# Supplementary Note: Sequential edits to a nanobody against a BsuPI domain-containing protein

The target is the intracellular proteinase inhibitor BsuPI domain-containing protein from Bacteroidota (the sequence may be one domain of it).

Target sequence: MLLFSSYTVTAQRGYTEFETEDNMMVMYRWQRATFFKKDSDAVLNLRVTNQNETAVNWTYIVGFYEKGILVYQSEKNQLCFKPGQTRRGGLAGLRFSLEGMKQEDTEKEGFAWDFVTFDVEEVDSCN

Starting nanobody sequence: QVQLVESGGGLVQAGGSLRLSCAASESISSTHNMGWFRQAPGPEREFVATIISDDDNKYYRNSVKGRFTISRDNAKNTVYLQMNNMKPEDTAVYYCAAIKPNPNSGGNEYDYWGQGTQVTVSS

Predicted starting complex, target first:
């Protein structure tokens, strides 16, 4: 028996749904690098779930944009996800920041983040 | 149609300097965000430096901070990239790009791209 809540979990624990593409669900939130320091750098935290029934290699590059032009680009990263696996945190390569950018800057009109690269490749297993 | 023309590329020894210029055929350097991007063989085109039209804020790829400087001369409709202390990994075709300020989203397509200028840094 499947039980569905009438409420989605897209905003769970301060995370917002960004998109689901190729069955990779991407959730995100902005945090200050040091919670009690208002002038510390803003950090983009990703929470990514593989909704495929197979293991996948996910290759990604994150960009920050100011009024439509790229102002930050992450290194190219790759992570393997088991079916249904969720990954998050800096050790997994899912935290990003631009030195000097504050939380308030991320809230201004004209600021955006997006993937510069988003590639999903089916694999047999994550070894 | 607006055209962007890069110049100043060439061969340079490691540790050397080059200055790239991006001349626009119309007055856009004061009304468009402009930037430099590069593409080495194989990898995707990567961000190098950008300058925001309305506040002159400048942004740099981490690997070039302290070595490269973006600037503009609105009277000449030209954006520059001063590249100092160059390294072999800076070898690439360098492209100039421009886009009108856009409040809505991350960049999908820029309004204008130059044809590119080759920069080669020998060891």
């Amino acid at each position: 028996m499947l039980l569905f809540s009438s409420y989605t979990v897209t905003a769970q624990r301060g995370y917002t749904e960004f998109e689901t593409e190729d069955n990779m669900m991407v959730m995100y939130r902005w945090q200050r690098a040091t919670f009690f320091k208002k002038d510390s750098d803003a950090v983009l935290n990703l929470r990514v779930t593989n909704q495929n029934e197979t293991a996948v290699n996910w290759t990604y590059i994150v960009g920050f944009y100011e009024k439509g032009i790229l102002v930050y680009q992450s290194e190219k990263n790759q992570l393997c996800f088991k079916p249904g696996q969720t990954r998050r945190g800096g050790l997994a390569g899912l935290r990003f920041s631009l030195e000097g950018m504050k939380q308030e800057d991320t809230e201004k009109e004209g600021f955006a983040w997006d993937f510069v690269t988003f590639d999903v490749e089916e694999v047999d297993s994550c070894n | 149609q607006v055209q962007l023309v890069e110049s100043g590329g060439g061969l340079v020894q490691a540790g050397g300097s080059l200055r790239l210029s991006c001349a626009a055929s119309e007055s856009i350097s004061s009304t468009h965000n402009m930037g430099w991007f590069r593409q080495a063989p194989g990898p995707e085109r990567e961000f190098v430096a950008t300058i925001i039209s309305d506040d002159d804020n400048k942004y740099y790829r981490n690997s070039v901070k302290g070595r490269f400087t973006i600037s503009r001369d609105n009277a000449k409709n030209t954006v520059y990239l001063q590249m100092n202390n160059m390294k072999p990994e800076d070898t690439a075709v360098y492209y100039c790009a421009a886009i009108k300020p856009n409040p809505n989203s991350g960049g999908n397509e820029y309004d204008y791209w130059g044809q590119g200028t080759q920069v080669t840094v020998s060891s």

Every structure and every binding result described here is computed by a model; none has been measured.

**Round 1.** If the binder is given N33L/Y110Q, it will likely bind the target much worse, so the starting sequence remains the working design. Residues are counted sequentially along each chain. In the working design, N33 in CDR1 hydrogen-bonds through its side chain to the backbone of the target's K67 and rests against I69. Y110 in CDR3 also lies on I69, and its side chain hydrogen-bonds to the backbone of L70. With both edits the model finds no reliable placement, so no new contacts can be read. A likely factor is that leucine cannot form the hydrogen bond N33 makes, while glutamine lacks the aromatic ring of Y110; the two effects are not separated.

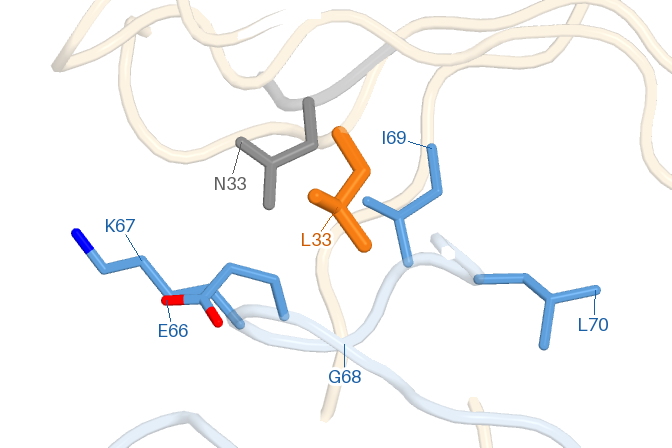
Close-up of N33L, the variant laid onto the earlier design's pose, with the old side chain gray, the new one orange and target residues E66, K67, G68, I69 and L70 blue. Throughout, dashed lines are the polar contacts of just the one model drawn; a bond that most other predictions lack is treated as absent in the text.

**Round 2.** Were the binder to take on I52K/I99V, the result would be a large predicted loss of binding, and neither edit is kept. I52 in CDR2 sits against the target's E66, and I99 in CDR3 covers G68 and I69. A lysine facing E66 might look inviting on charge alone, but the model gives no trustworthy pose in which that pairing can be seen. Valine is only slightly smaller than isoleucine and equally nonpolar. The contacts therefore leave the size of the loss unexplained, and the pair does not show which edit is responsible.

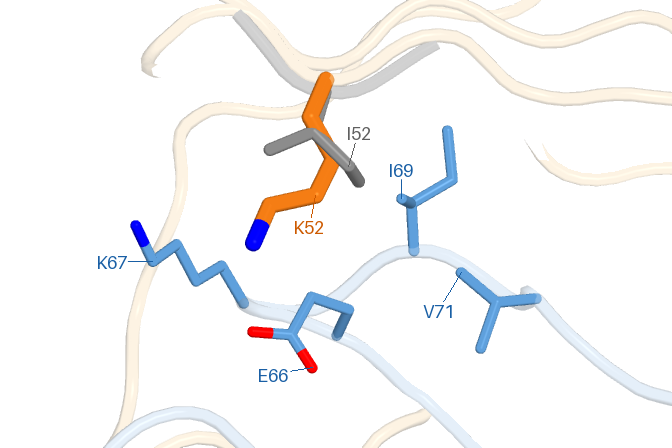
Close-up of I52K, the variant laid onto the earlier design's pose, with target residues E66, K67, I69 and V71.

**Round 3.** Annotation for the binder: K100L/G107L is predicted to make it bind the target much worse, and the working design stays as it was. Both positions are in CDR3 and lie at the edge of the contact. K100 comes only marginally near the target's K67, and G107 only marginally near Y65 and G68. The two leucines show the same slight proximity to the same residues, with nothing visibly gained or lost. The contacts do not explain the result.

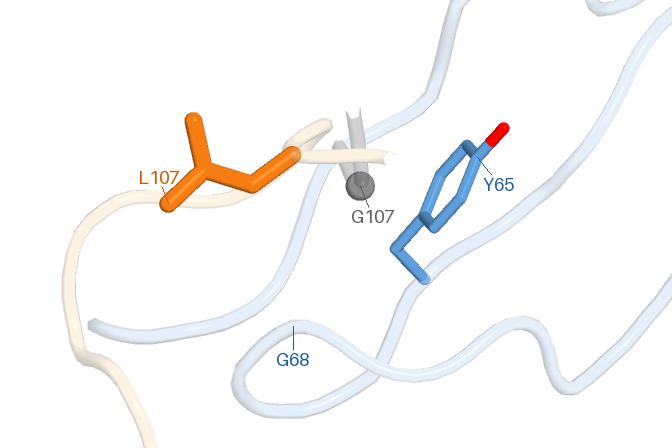
Close-up of G107L, with target residues Y65 and G68.

**Round 4.** T50Y/Y59D, compared with the working design, is predicted to reduce affinity for the target sharply, and it is set aside. Both residues belong to CDR2. T50 rests on the target's I69 and hydrogen-bonds through its side chain to the backbone of L70; the ring of Y59 covers V71 and L98. The edited complex has no dependable pose. Part of the reason may be that D59 places a negative charge where the target offers two nonpolar side chains, though the much bulkier Y50 could contribute as well.

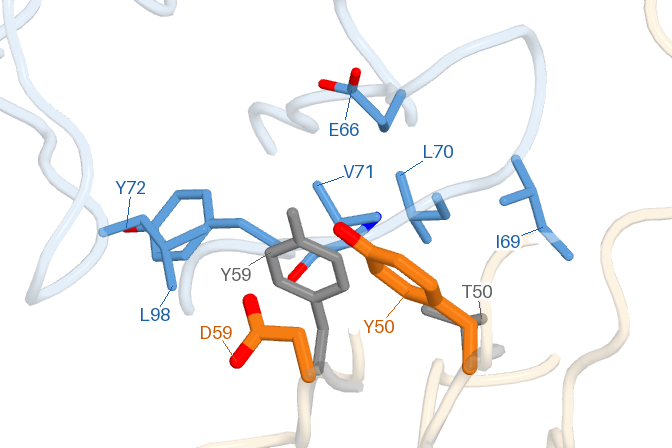
Close-up of T50Y and Y59D, the variant laid onto the earlier design's pose, with target residues E66, I69, L70, V71, Y72 and L98.

**Round 5.** The modeled complex suggests that G106H/Y110F, versus the working design, greatly loosens binding to the target; the edits are not carried forward. In CDR3, G106 makes only slight contact with the target's Y65 and A112, whereas H106 presses on Y65, A112 and D114 and hydrogen-bonds to D114. S105 also gains a backbone-to-backbone hydrogen bond with G68. Against this, F110 keeps its place on I69 but loses the hydrogen bond to the backbone of L70, and the framework residue F47 loses its contact with Y72. The missing hydroxyl of Y110 may matter, but the pair cannot prove it. More contacts do not mean a better prediction here.

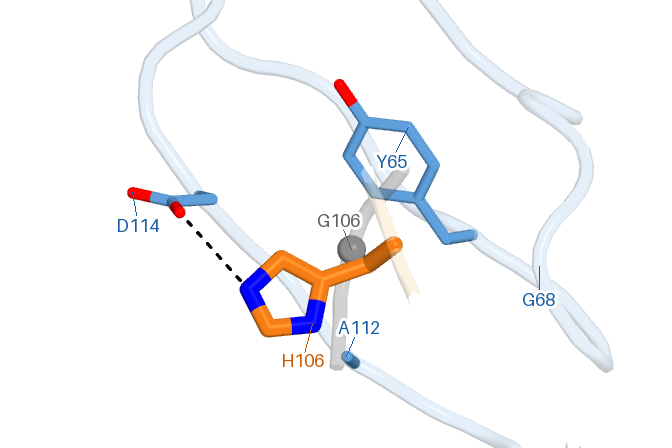
Close-up of G106H, with target residues Y65, G68, A112 and D114.

**Round 6.** If the binder is given M34W/I52Q, it will likely bind the target much worse, and the working design is unchanged. M34 in CDR1 only just reaches the target's I69, while I52 in CDR2 lies against E66. Neither replacement can be placed with confidence. Tryptophan is considerably larger than methionine and may be hard to accommodate, and glutamine exchanges a nonpolar side chain for a polar one. I52 has now been replaced by a charged and by a neutral polar residue, each time alongside another edit and each time with a large predicted loss.

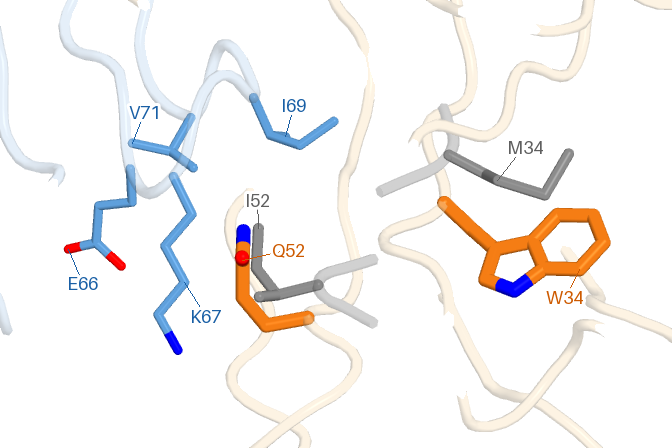
Close-up of I52Q and M34W, with target residues E66, K67, I69 and V71.

**Round 7.** Were the binder to take on N102S/G106I, the result would be a predicted loss of binding, plain rather than large, and the edits are dropped. In CDR3, the backbone of N102 hydrogen-bonds with the backbones of the target's K67 and G68; S102 retains only the link to K67. I106 gains contact with Y65, A112 and D114, where G106 has almost none. One possible reading is that a nonpolar side chain gains little beside the charged D114 and does not make up for the lost backbone bond.

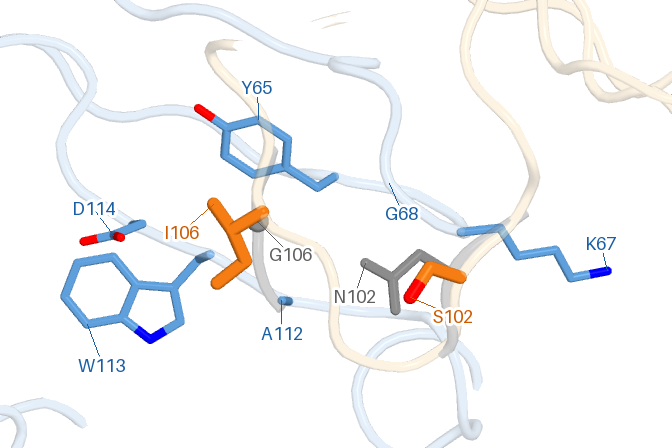
Close-up of G106I and N102S, with target residues Y65, K67, G68, A112, W113 and D114.

**Round 8.** Annotation for the binder: G35Y/P103H is expected to make it bind the target much worse, so the working design stands. G35 in CDR1 lies near the target's I69 with little contact. P103 in CDR3 rests on E109 and shares a backbone-to-backbone hydrogen bond with G110. Neither new residue has a dependable position in the model. Glycine has no side chain beyond a hydrogen, so a tyrosine at position 35 may simply need more room than is available, but H103 cannot be excluded as a cause.

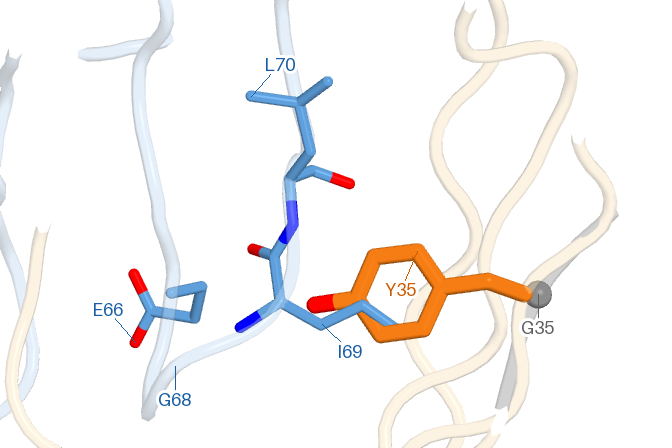
Close-up of G35Y, the variant laid onto the earlier design's pose, with target residues E66, G68, I69 and L70.

**Round 9.** Y59R/N102S, compared with the working design, is predicted to reduce affinity for the target sharply, and it is not retained. Y59 covers the target's V71 and L98, and N102 makes its backbone hydrogen bonds with K67 and G68. No reliable pose emerges for the edited binder. A positive charge at position 59 probably suits the nonpolar V71 and L98 poorly, as a negative one may in round 4. N102S also appears in round 7, where the predicted loss is smaller, but its partner there is different, so the comparison is only suggestive.

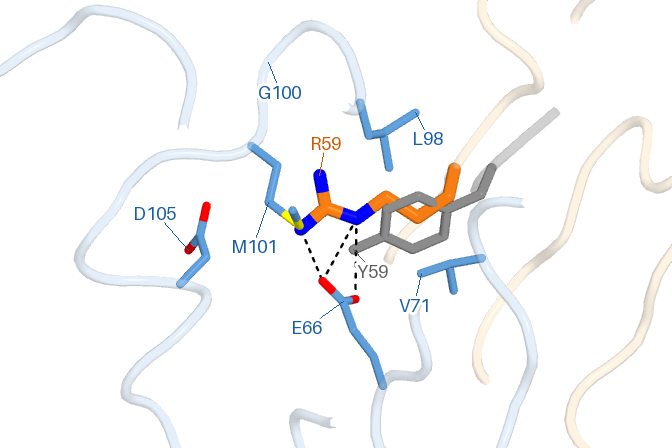
Close-up of Y59R, with target residues E66, V71, L98, G100, M101 and D105.

**Round 10.** The modeled complex suggests that T50D/S105T, versus the working design, greatly loosens binding to the target, and the edits go no further. T50 rests on the target's I69 and bonds to the backbone of L70, while S105 in CDR3 makes only slight contact with G68 and A112. The new side chains cannot be placed with confidence. S105T is a modest change, adding one methyl group and keeping the hydroxyl. T50D brings a negative charge next to nonpolar I69, which is the likelier source of trouble, though this remains an inference.

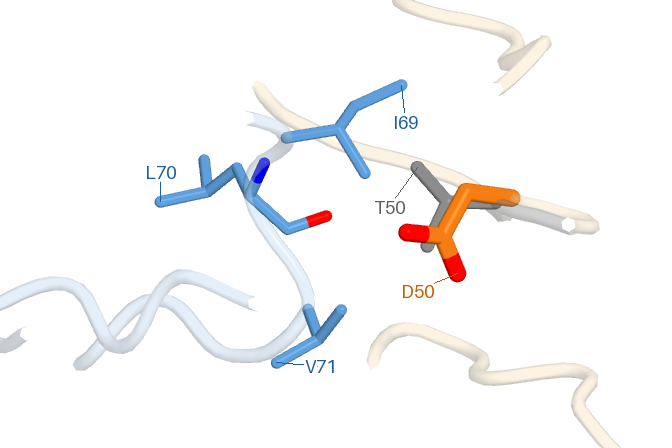
Close-up of T50D, the variant laid onto the earlier design's pose, with target residues I69, L70 and V71.

**Round 11.** If the binder is given N33L/T50D, it will likely bind the target much worse, and the working design is kept. N33 and T50 both touch the target's I69, and their side chains hydrogen-bond to the neighboring backbones of K67 and L70. Once more there is no trustworthy pose. Leucine gives up the hydrogen-bonding ability of N33, and aspartate again sets a charge beside I69. Both edits have now appeared in other losing pairs, which is consistent with either being harmful but isolates neither.

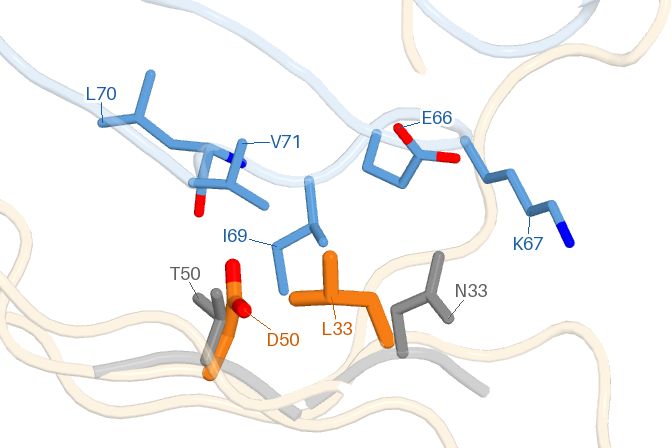
Close-up of N33L and T50D, the variant laid onto the earlier design's pose, with target residues E66, K67, I69, L70 and V71.

**Round 12.** Were the binder to take on P103D/G106A, the result would be a large predicted loss of binding, and neither edit is adopted. P103 lies against the target's E109 and is joined to G110 through the backbone; G106 barely meets Y65 and A112. The model does not settle on a position for D103 or A106. Aspartate would bring a second negative charge toward E109, and repulsion between the two is a plausible reason. The contribution of G106A is unknown.

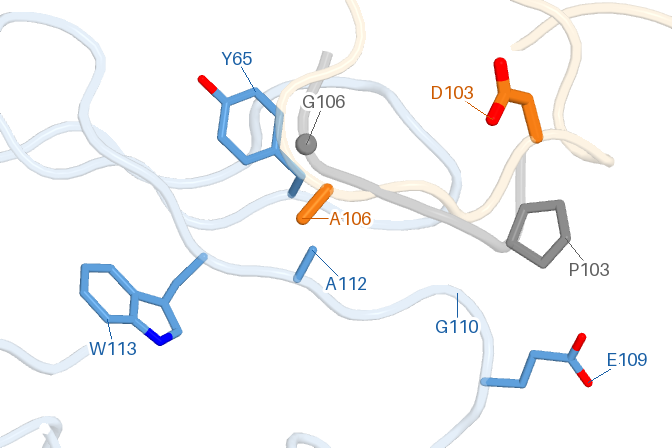
Close-up of P103D and G106A, the variant laid onto the earlier design's pose, with target residues Y65, E109, G110, A112 and W113.

**Round 13.** Annotation for the binder: Y59F/P103N is predicted to make it bind the target better, and both edits enter the working design. F59 covers the target's V71 and L98 just as Y59 does. N103 hydrogen-bonds to E109, touches E109 and G110, and bonds through its side chain to the backbone of G110. Nearby, S105 now contacts Y65 and D114 and hydrogen-bonds to D114. An uncharged polar amide can bond to acidic E109 without repelling it, which may favor asparagine here, but the pair does not divide the credit.

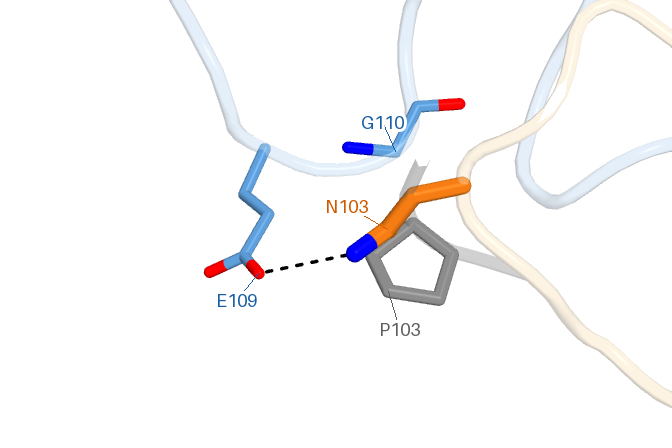
Close-up of P103N, with target residues E109 and G110.

**Round 14.** S105K/G107A, compared with the working design, is predicted to enhance affinity for the target, and both edits are carried forward with F59 and N103. S105 gives up its contacts with the target's Y65 and D114, including the hydrogen bond, and K105 only skims A112 and W113. A107, however, rests on Y65 and hydrogen-bonds to D114 through its own backbone, where G107 merely approaches Y65. The small nonpolar methyl of alanine may suit the aromatic face of Y65. What K105 adds is not evident from its contacts.

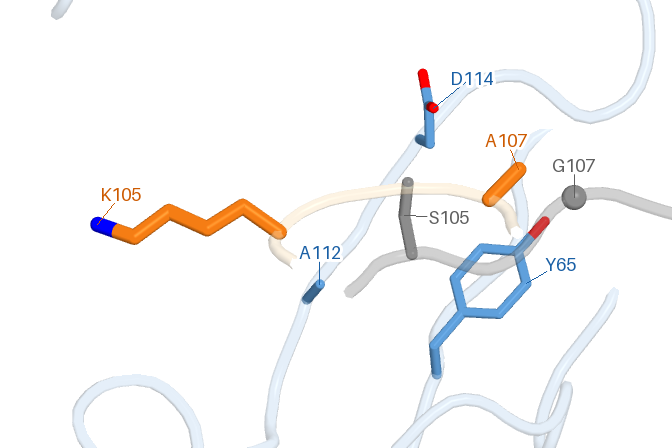
Close-up of S105K and G107A, the old binder laid onto the new pose, with target residues Y65, A112 and D114.

**Round 15.** The modeled complex suggests that N33S/F59Y, versus the working design, greatly loosens binding to the target, so N33 and F59 remain. S33 still touches the target's I69 but loses the hydrogen bond to the backbone of K67. Y59 keeps V71 and L98 and gains a hydrogen bond to E66. Around them, T50 moves from I69 to V71 and loses its bond to the backbone of L70, I52 shifts from E66 to I69, and P101 gains I69. The two lost hydrogen bonds may outweigh the one gained, although the edits are not tested apart.

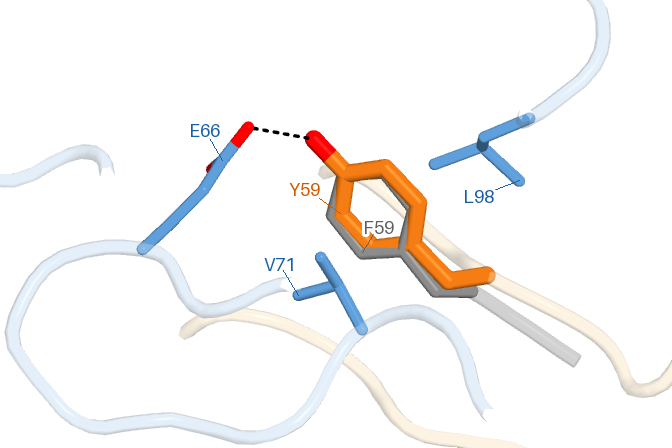
Close-up of F59Y, with target residues E66, V71 and L98.

**Round 16.** If the binder is given N103G/G106R, it will likely bind the target much worse, and the working design is left intact. G103 has no side chain with which to replace the hydrogen bonds of N103 to the target's E109 and to the backbone of G110, and it now hardly meets G110. R106 forms a salt bridge with D114, but A107 loses its backbone hydrogen bond to that same residue. The new charge pair apparently does not repay what is lost around it.

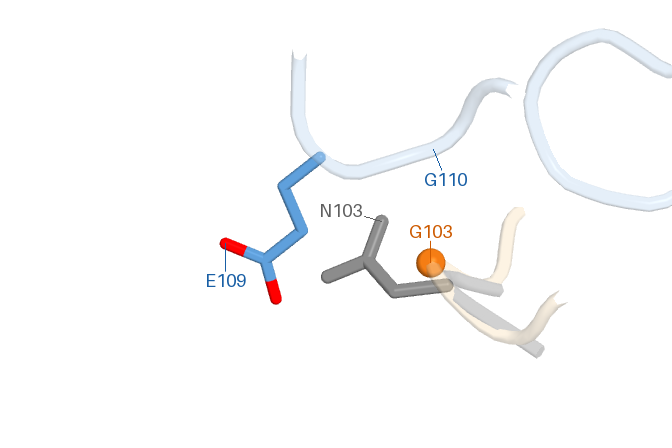
Close-up of N103G, with target residues E109 and G110.

The overall best is therefore the design from round 14, which differs from the start by Y59F/P103N/S105K/G107A and is predicted to bind better than it.

Final nanobody sequence: QVQLVESGGGLVQAGGSLRLSCAASESISSTHNMGWFRQAPGPEREFVATIISDDDNKFYRNSVKGRFTISRDNAKNTVYLQMNNMKPEDTAVYYCAAIKPNNNKGANEYDYWGQGTQVTVSS

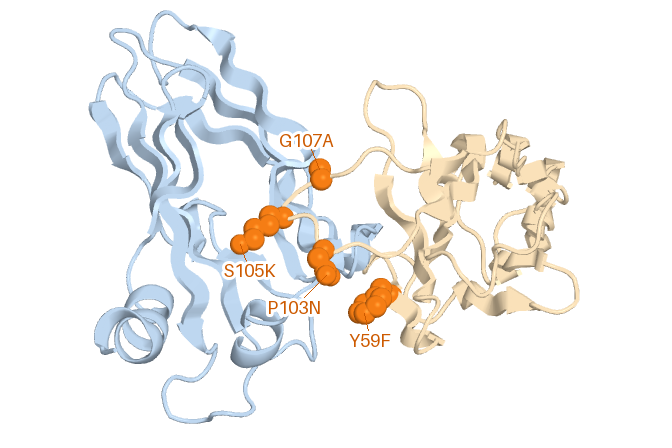
The whole final complex, with the target pale blue, the binder pale orange and the side chains that differ from the start shown as orange spheres.

**What this target wants from a binder.** The predictions favor a nonpolar center with polar anchors around it. At the target's I69 and the adjoining backbone, N33, T50 and Y110 each combine contact with a side-chain hydrogen bond, and every replacement tried at these positions falls in a losing pair. Position 59 favors an aromatic ring over V71 and L98: phenylalanine is in the best design and tyrosine is tolerated in the start, while either charge accompanies a large loss. I52 is best left nonpolar on present evidence, despite E66 beside it.

Near E109 and G110, position 103 favors an uncharged side chain that can hydrogen-bond, namely asparagine; aspartate, histidine and glycine all appear in losing pairs. Position 107 favors something small against Y65, with alanine in the best design and leucine in a losing pair. Position 106 is best kept as glycine, since alanine, isoleucine, histidine and arginine all accompany losses, even where they add contacts. Charge pairs at the rim, D54 with K67, E44 with K76, R61 with E75 and K65 with E99, appear in the final model and seem worth preserving, though no edit tests them. The things to avoid are charges against the nonpolar center, a negative charge facing E109, and bulk introduced for the sake of extra contacts. Because every edit was tried in a pair, these remain leanings of the model rather than settled rules.